# A nanobody against the loop and helix surface of a DUF6916 protein

A surface built from proline, small aliphatic side chains and exposed backbone offers a binder few distinctive chemical handles. Its nonpolar groups must be matched by shape, while its peptide groups and neighbouring charges need either partners or access to water. A site on a DUF6916 domain-containing protein from Pseudomonadota posed this problem to a nanobody (VHH). The structures, and the verdicts on whether a substitution strengthened, weakened or maintained binding, came from computation rather than measurement.

Target sequence: MHPSLELFTPLLGTDFTVETQAGPVVLRLEGCTEAPRRGLPEQFRAPLSLIFSGPRQPILAQDNFAVEHPVLAHQVWCIAPVMPPLPGTQGSVATPPDRQRYQVLFA

Starting nanobody: QVQLVESGGGLVQAGGSLRLSCAASGSTSGIINRGWYRQAPGKQRELVAAISSRGRTAYADSVKGRFTLSRDNAKNTVYLQMNSLKPEDTAVYYCNVRSSGSYWGQGTQVTVSS

Folding the sequences together gives this model.
Amino acid sequence: MHPSLELFTPLLGTDFTVETQAGPVVLRLEGCTEAPRRGLPEQFRAPLSLIFSGPRQPILAQDNFAVEHPVLAHQVWCIAPVMPPLPGTQGSVATPPDRQRYQVLFA
Amino acid sequence: QVQLVESGGGLVQAGGSLRLSCAASGSTSGIINRGWYRQAPGKQRELVAAISSRGRTAYADSVKGRFTLSRDNAKNTVYLQMNSLKPEDTAVYYCNVRSSGSYWGQGTQVTVSS
């Protein structure tokens, strides 16, 4: 699987199931955007950032998780909880305030 | 190579129903998932419904409870039953098969008048 905006943009608002030791946790894809290059040369594609929301409990600590979605083959992703962006932050993906925010980055 | 043929689109009044069909032929072993996407003018293509080889389904929130994806493995065909149609469901609907690659149908227009 090659992550791309083309692959994930149609999947916005759909559910991804994350397998944890305590059972499945369902995350919703809230956004997909190109991430800052942070030194990556211009001839390479920009890194891809996925923003998910999930239930307030349980909170997933940063780790590698098996992820299932009907459109994707089996995936293992590093999923990290992240802070909501400050109000007015340009270009940021919003998440519902009653849900926990997560990020997955692909370099 | 997978070839996909869509059918069943058309014009319908709000509240009505349509059933889309997508028959697959060619090299159909190794299919990971099948589904329907839609694209309205000026909008990005979005997933409507998908079903994995294990039979798990996903639906866009906007269609949950109204649309039902089903499959007939003997005919290599998936169906999208669309009930309680709304004007915002107006779009070109594309069937998709994912295996070693991603294969798309030609698209079928669905138009829901108010």

Numbering ran sequentially along each chain, without an antibody scheme. In the starting model, nanobody I32 and N33 in CDR1 and S52 and A58 in CDR2 met the target loop spanning P70 to A73. Framework residues Y37, Q44 and L47 lay against the target's helical T9, P10 and L11, while D61 and K64 formed salt bridges with target R28 and D15, respectively. Each variant was made from, and compared with, the best design so far, here called the template.

## CDR2 and the target proline

S52V sent computed binding sharply down. The nanobody's serine had rested against target P70, and with valine the complex could not be placed reliably. Valine replaces the hydroxyl with two methyl groups, so crowding or the loss of polarity may have been responsible.

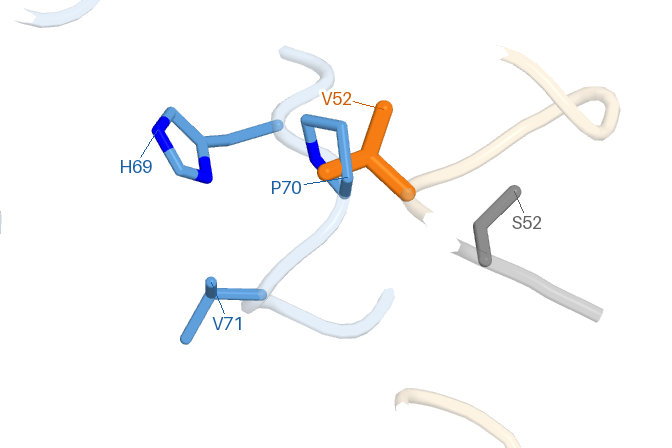
S52V laid onto the earlier design's pose, with the old side chain gray, the new one orange and target H69, P70 and V71 blue. The close-ups each come from a single predicted structure, whose polar contacts are dashed; some don't hold up in repeat predictions, and the text doesn't count them.

I51L+A58I ranked better and became the template. Nanobody A58 had reached only target P70, whereas isoleucine also covered T14 and H69. Position 51 lost its faint contact with target P70, and nanobody N33 lost a hydrogen bond to that proline's backbone. Wider nonpolar coverage was a possible benefit, but the gain could not be assigned to either substitution alone.

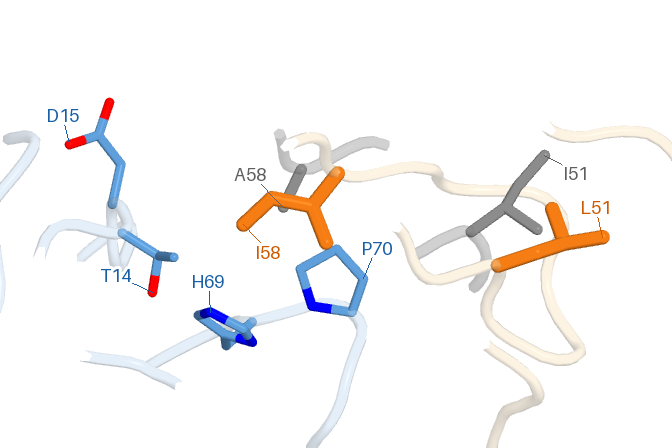
I51L+A58I with target T14, D15, H69 and P70.

## The rim of the interface in CDR3 and CDR2

R98I was predicted to be severely damaging. This CDR3 arginine had only grazed target L7 and V71, yet the isoleucine variant had no dependable binding geometry. Such light contacts did not explain so large a loss.

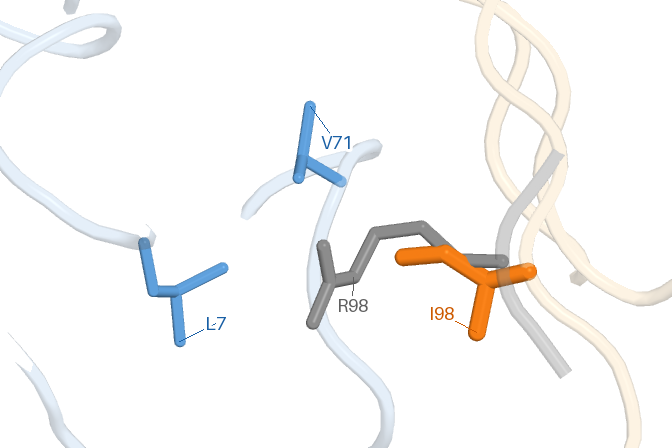
R98I laid onto the earlier design's pose, beside target L7 and V71.

With R56S, computed binding went up, and the substitution was carried forward. Arginine and serine at this CDR2 position both merely brushed target P70, so no new contact accounted for the gain. A short polar group may have been easier to accommodate at the rim than a long, charged one.

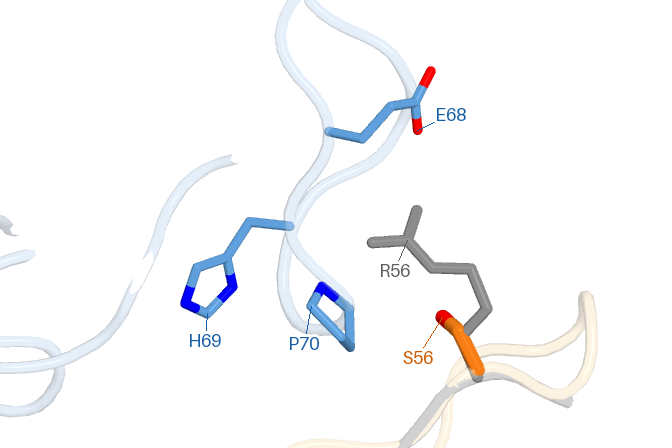
R56S near target E68, H69 and P70.

R98I, tried again on the new template, ranked far worse. The arginine had skimmed target H2, L7 and V71, and its replacement again left the arrangement of the complex uncertain. The change at nanobody position 56 had evidently not made it dispensable.

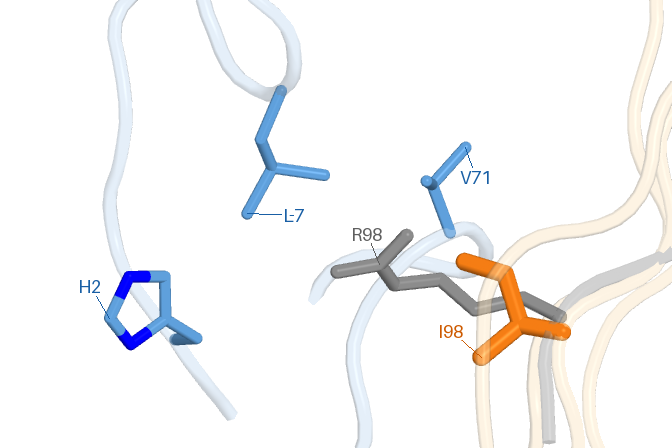
R98I superimposed on the earlier design's pose, with target H2, L7 and V71.

The R98N variant was expected to be a much weaker binder. Asparagine kept a polar group where arginine had bordered target H2, L7 and V71, but no reliable complex emerged. Polarity alone therefore seemed insufficient. The arginine's length, its charge or a role in shaping CDR3 may have mattered.

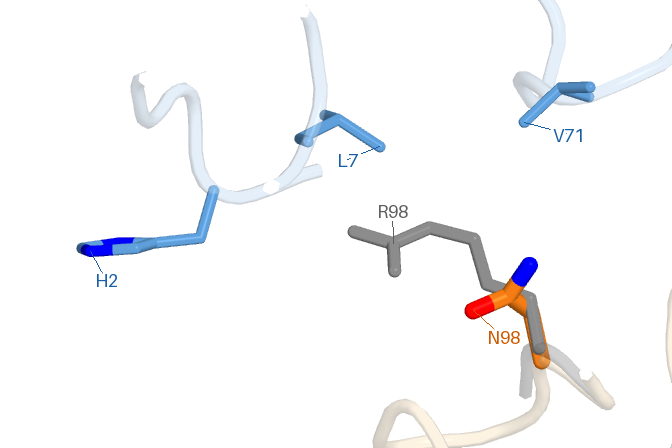
R98N laid onto the earlier design's pose, near target H2, L7 and V71.

## CDR2 and CDR1 along the target loop

T57L+I58V ranked worse and was not kept. Nanobody position 57 stayed in marginal contact with target P70, while the shorter valine at 58 retained target T14 and P70 and exchanged H69 for D15. Nanobody N33 regained its hydrogen bond to the target P70 backbone, and K64 gained a salt bridge to target D15, but I32 lost contact with target A73. Additional polar interactions thus did not ensure a better prediction.

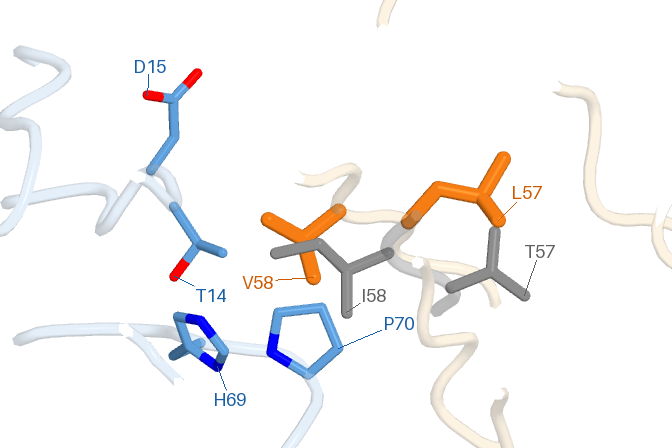
T57L+I58V with target T14, D15, H69 and P70.

S56I lowered computed binding. Like serine, isoleucine made only glancing contact with target P70, and elsewhere nanobody I32 came away from target A73. The added hydrocarbon apparently found little to bury itself against, which fitted a preference for a small polar residue here.

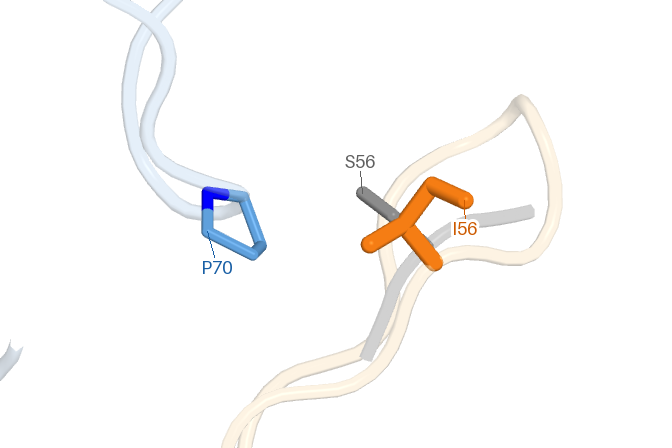
S56I beside target P70.

N33M+T57R was predicted to be highly damaging. Nanobody N33 had lain against target V71 and hydrogen-bonded to its backbone, while T57 had scarcely reached target P70. The variant could not be positioned with confidence. Either of the longer side chains might have interfered with the fit, and their effects were not separated.

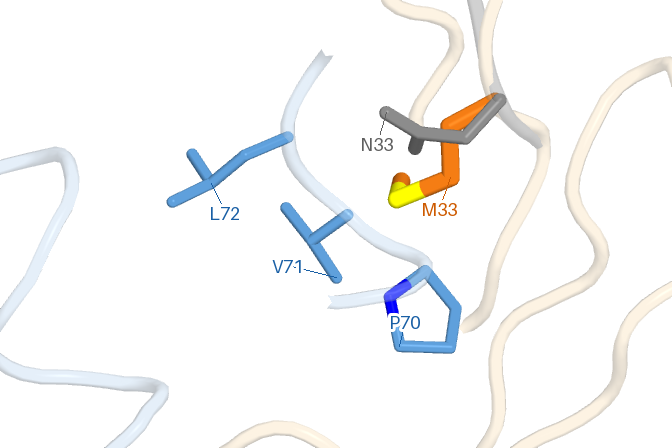
N33M laid onto the earlier design's pose, with target P70, V71 and L72.

For R54N+I58Y, computed binding fell steeply. Nanobody R54 had no persistent target partner in this template, whereas I58 sat against target T14, H69 and P70. An aromatic ring may have been too bulky there, although the lack of a trustworthy complex and the accompanying substitution left this uncertain.

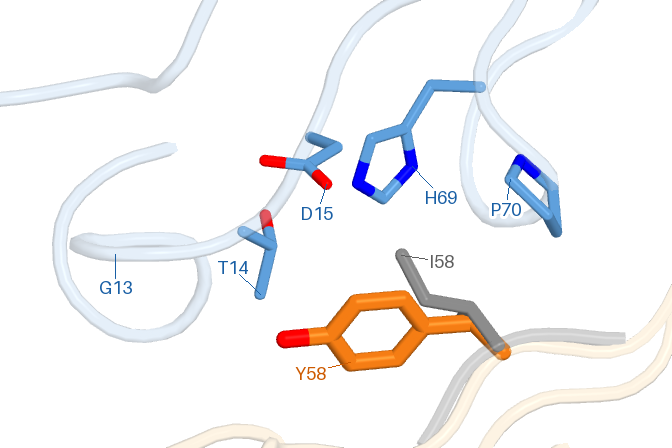
I58Y superimposed on the earlier design's pose, with target G13, T14, D15, H69 and P70.

T28I+N33A was predicted to be advantageous, and both substitutions entered the template. Nanobody position 28 made no lasting target contact before or after. Alanine at 33 gave up the hydrogen bond to the target V71 backbone but still lay against that residue, and neighbouring nanobody I32 gained contact with target L72. A smaller side chain may have let CDR1 settle against the nonpolar loop, though an indirect contribution from T28I could not be excluded.

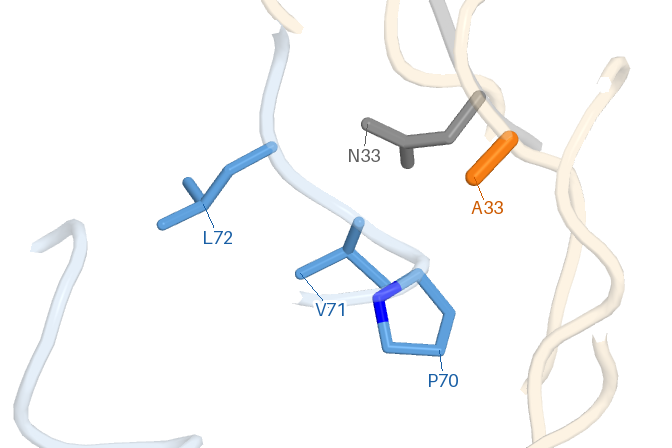
N33A beside target P70, V71 and L72.

## The flanking arginines and position 56

R54T left computed binding about unchanged, and the template kept its arginine. Nanobody R54 had by now formed a salt bridge with target E68. Threonine found no regular partner, while nanobody R98 made fuller contact with target L7. The bridge may have been worth little, as is common for ion pairs exposed to water, or the new contact may have offset its loss.

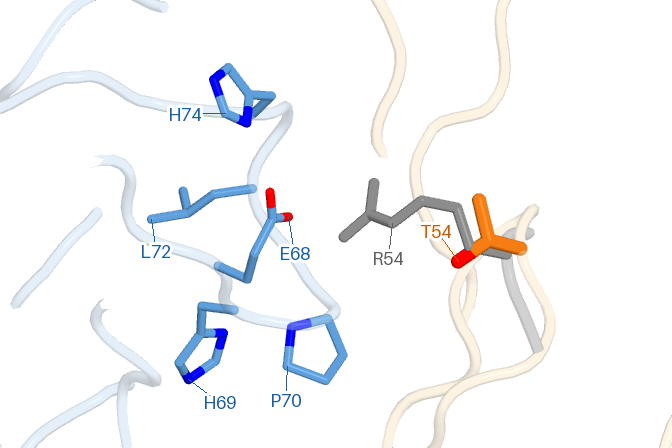
R54T with target E68, H69, P70, L72 and H74.

S56F+R98V ranked far worse. Nanobody S56 had lightly touched target P70, and R98 had done the same with target M1, L7 and V71. With both made hydrophobic, no credible binding mode was found. The loss agreed with earlier replacements of R98, but phenylalanine could also have contributed.

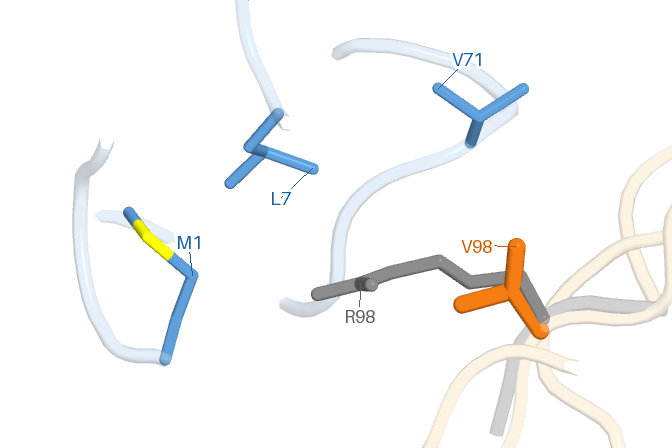
R98V laid onto the earlier design's pose, near target M1, L7 and V71.

S56D+R98Y was expected to give a far weaker binder. The same peripheral contacts were at stake, and again the complex was poorly defined. Tyrosine's size and hydroxyl did not appear to stand in for arginine, at least alongside a new negative charge at nanobody position 56.

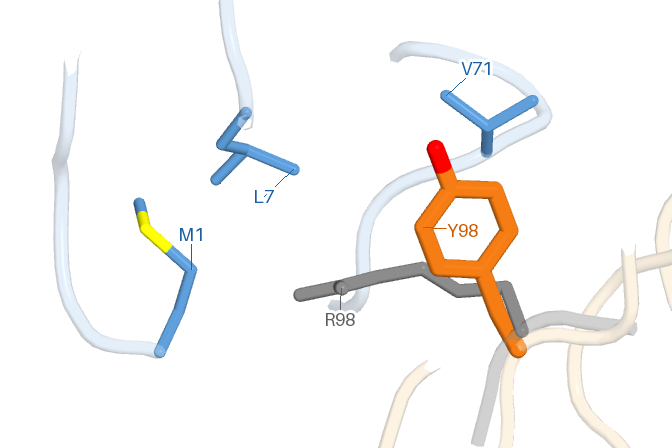
R98Y superimposed on the earlier design's pose, with target M1, L7 and V71.

## Side chains around target P70

I58S was predicted to be tolerated, ranking about level with the template, which retained isoleucine. Serine kept the contact with target P70 but gave up T14 and H69. The broader reach of isoleucine therefore seemed unnecessary in this background, a caution against crediting it for the gain from I51L+A58I or blaming valine's smaller size for the loss from T57L+I58V.

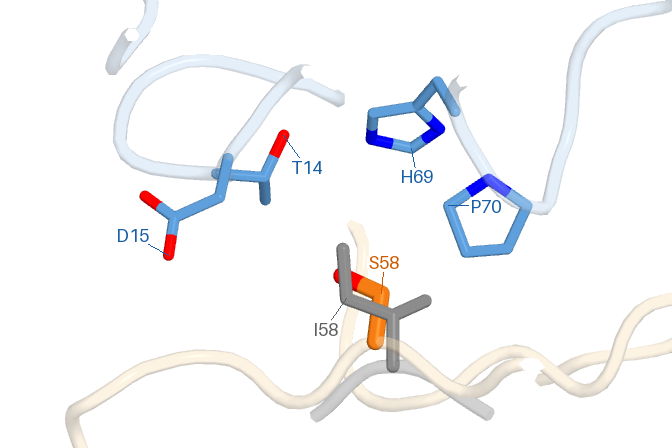
I58S with target T14, D15, H69 and P70.

With I32T+S52H, computed binding dropped greatly. Threonine preserved the contacts of nanobody I32 with target L72 and A73, and histidine stayed against target P70 while adding a hydrogen bond to the L72 backbone. However, nanobody D61 lost its salt bridge to target R28. A more polar residue at 32 or a bulkier one at 52 may have worsened the fit even though the local contacts survived.

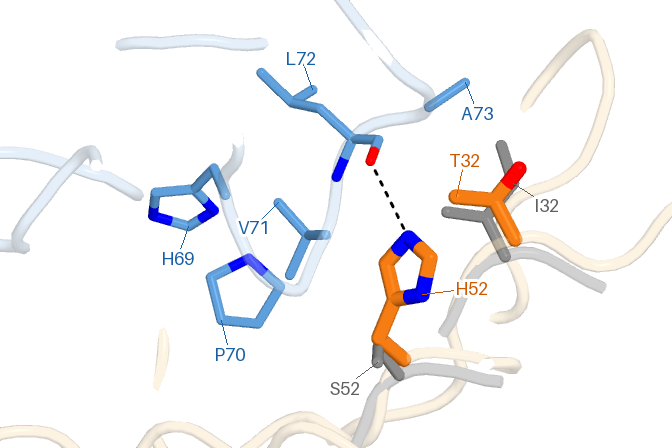
I32T+S52H with target H69, P70, V71, L72 and A73.

S52N+S56I ranked much worse than the template. The nanobody shifted on the target, and neither new side chain maintained the contact that its serine had made with target P70. Nanobody I32 also lost target A73, and L47 lost target V71. S56I had been unfavorable alone, and the larger loss here suggested an added cost from asparagine.

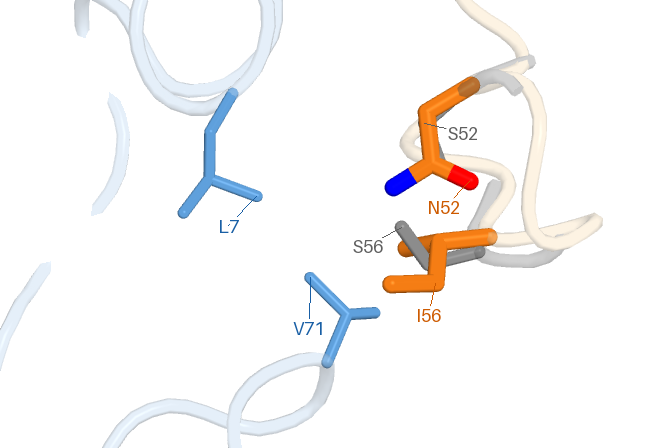
S52N+S56I, with the old binder laid onto the new pose and target L7 and V71 drawn.

## The assembled interface

The best design overall carried T28I+N33A+I51L+R56S+A58I. It ranked far better than the starting nanobody, and its interface was predicted with confidence.

Final nanobody: QVQLVESGGGLVQAGGSLRLSCAASGSISGIIARGWYRQAPGKQRELVAALSSRGSTIYADSVKGRFTLSRDNAKNTVYLQMNSLKPEDTAVYYCNVRSSGSYWGQGTQVTVSS

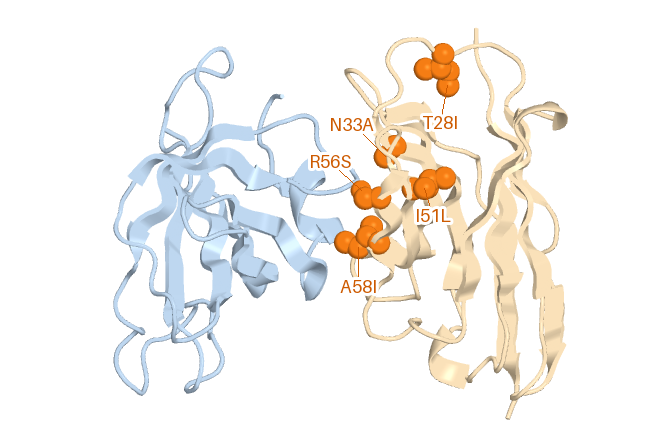
The whole final complex, with the target pale blue, the binder pale orange and side chains that differ from the start as orange spheres.

The predictions favored a binder that covered both the target's helix and its loop. On the helix, nanobody Y37 met target P10 and Q44 met target T9, while L47 formed a backbone hydrogen bond with target P10 and lay against target L11 and V71. Nanobody D61 paired with target R28. These framework positions were never varied, so their preferences remained untested.

Along the loop, the favored nanobody had hydrophobic I32 against target L72 and A73, compact A33 against target V71, and small serines at 52 and 56 beside target P70. Nanobody position 58 accepted isoleucine or serine, and the salt bridge from position 54 was optional. Arginine was preferred at 98 despite its sparse contacts.

The predictions argued against replacing nanobody R98, enlarging S52 or putting bulky residues at 56. Methionine at 33, threonine at 32 and tyrosine at 58 were also suspect, though each appeared only in a paired substitution. Overall, the models favored close-fitting small or aliphatic side chains at the loop over additional hydrogen bonds to its backbone.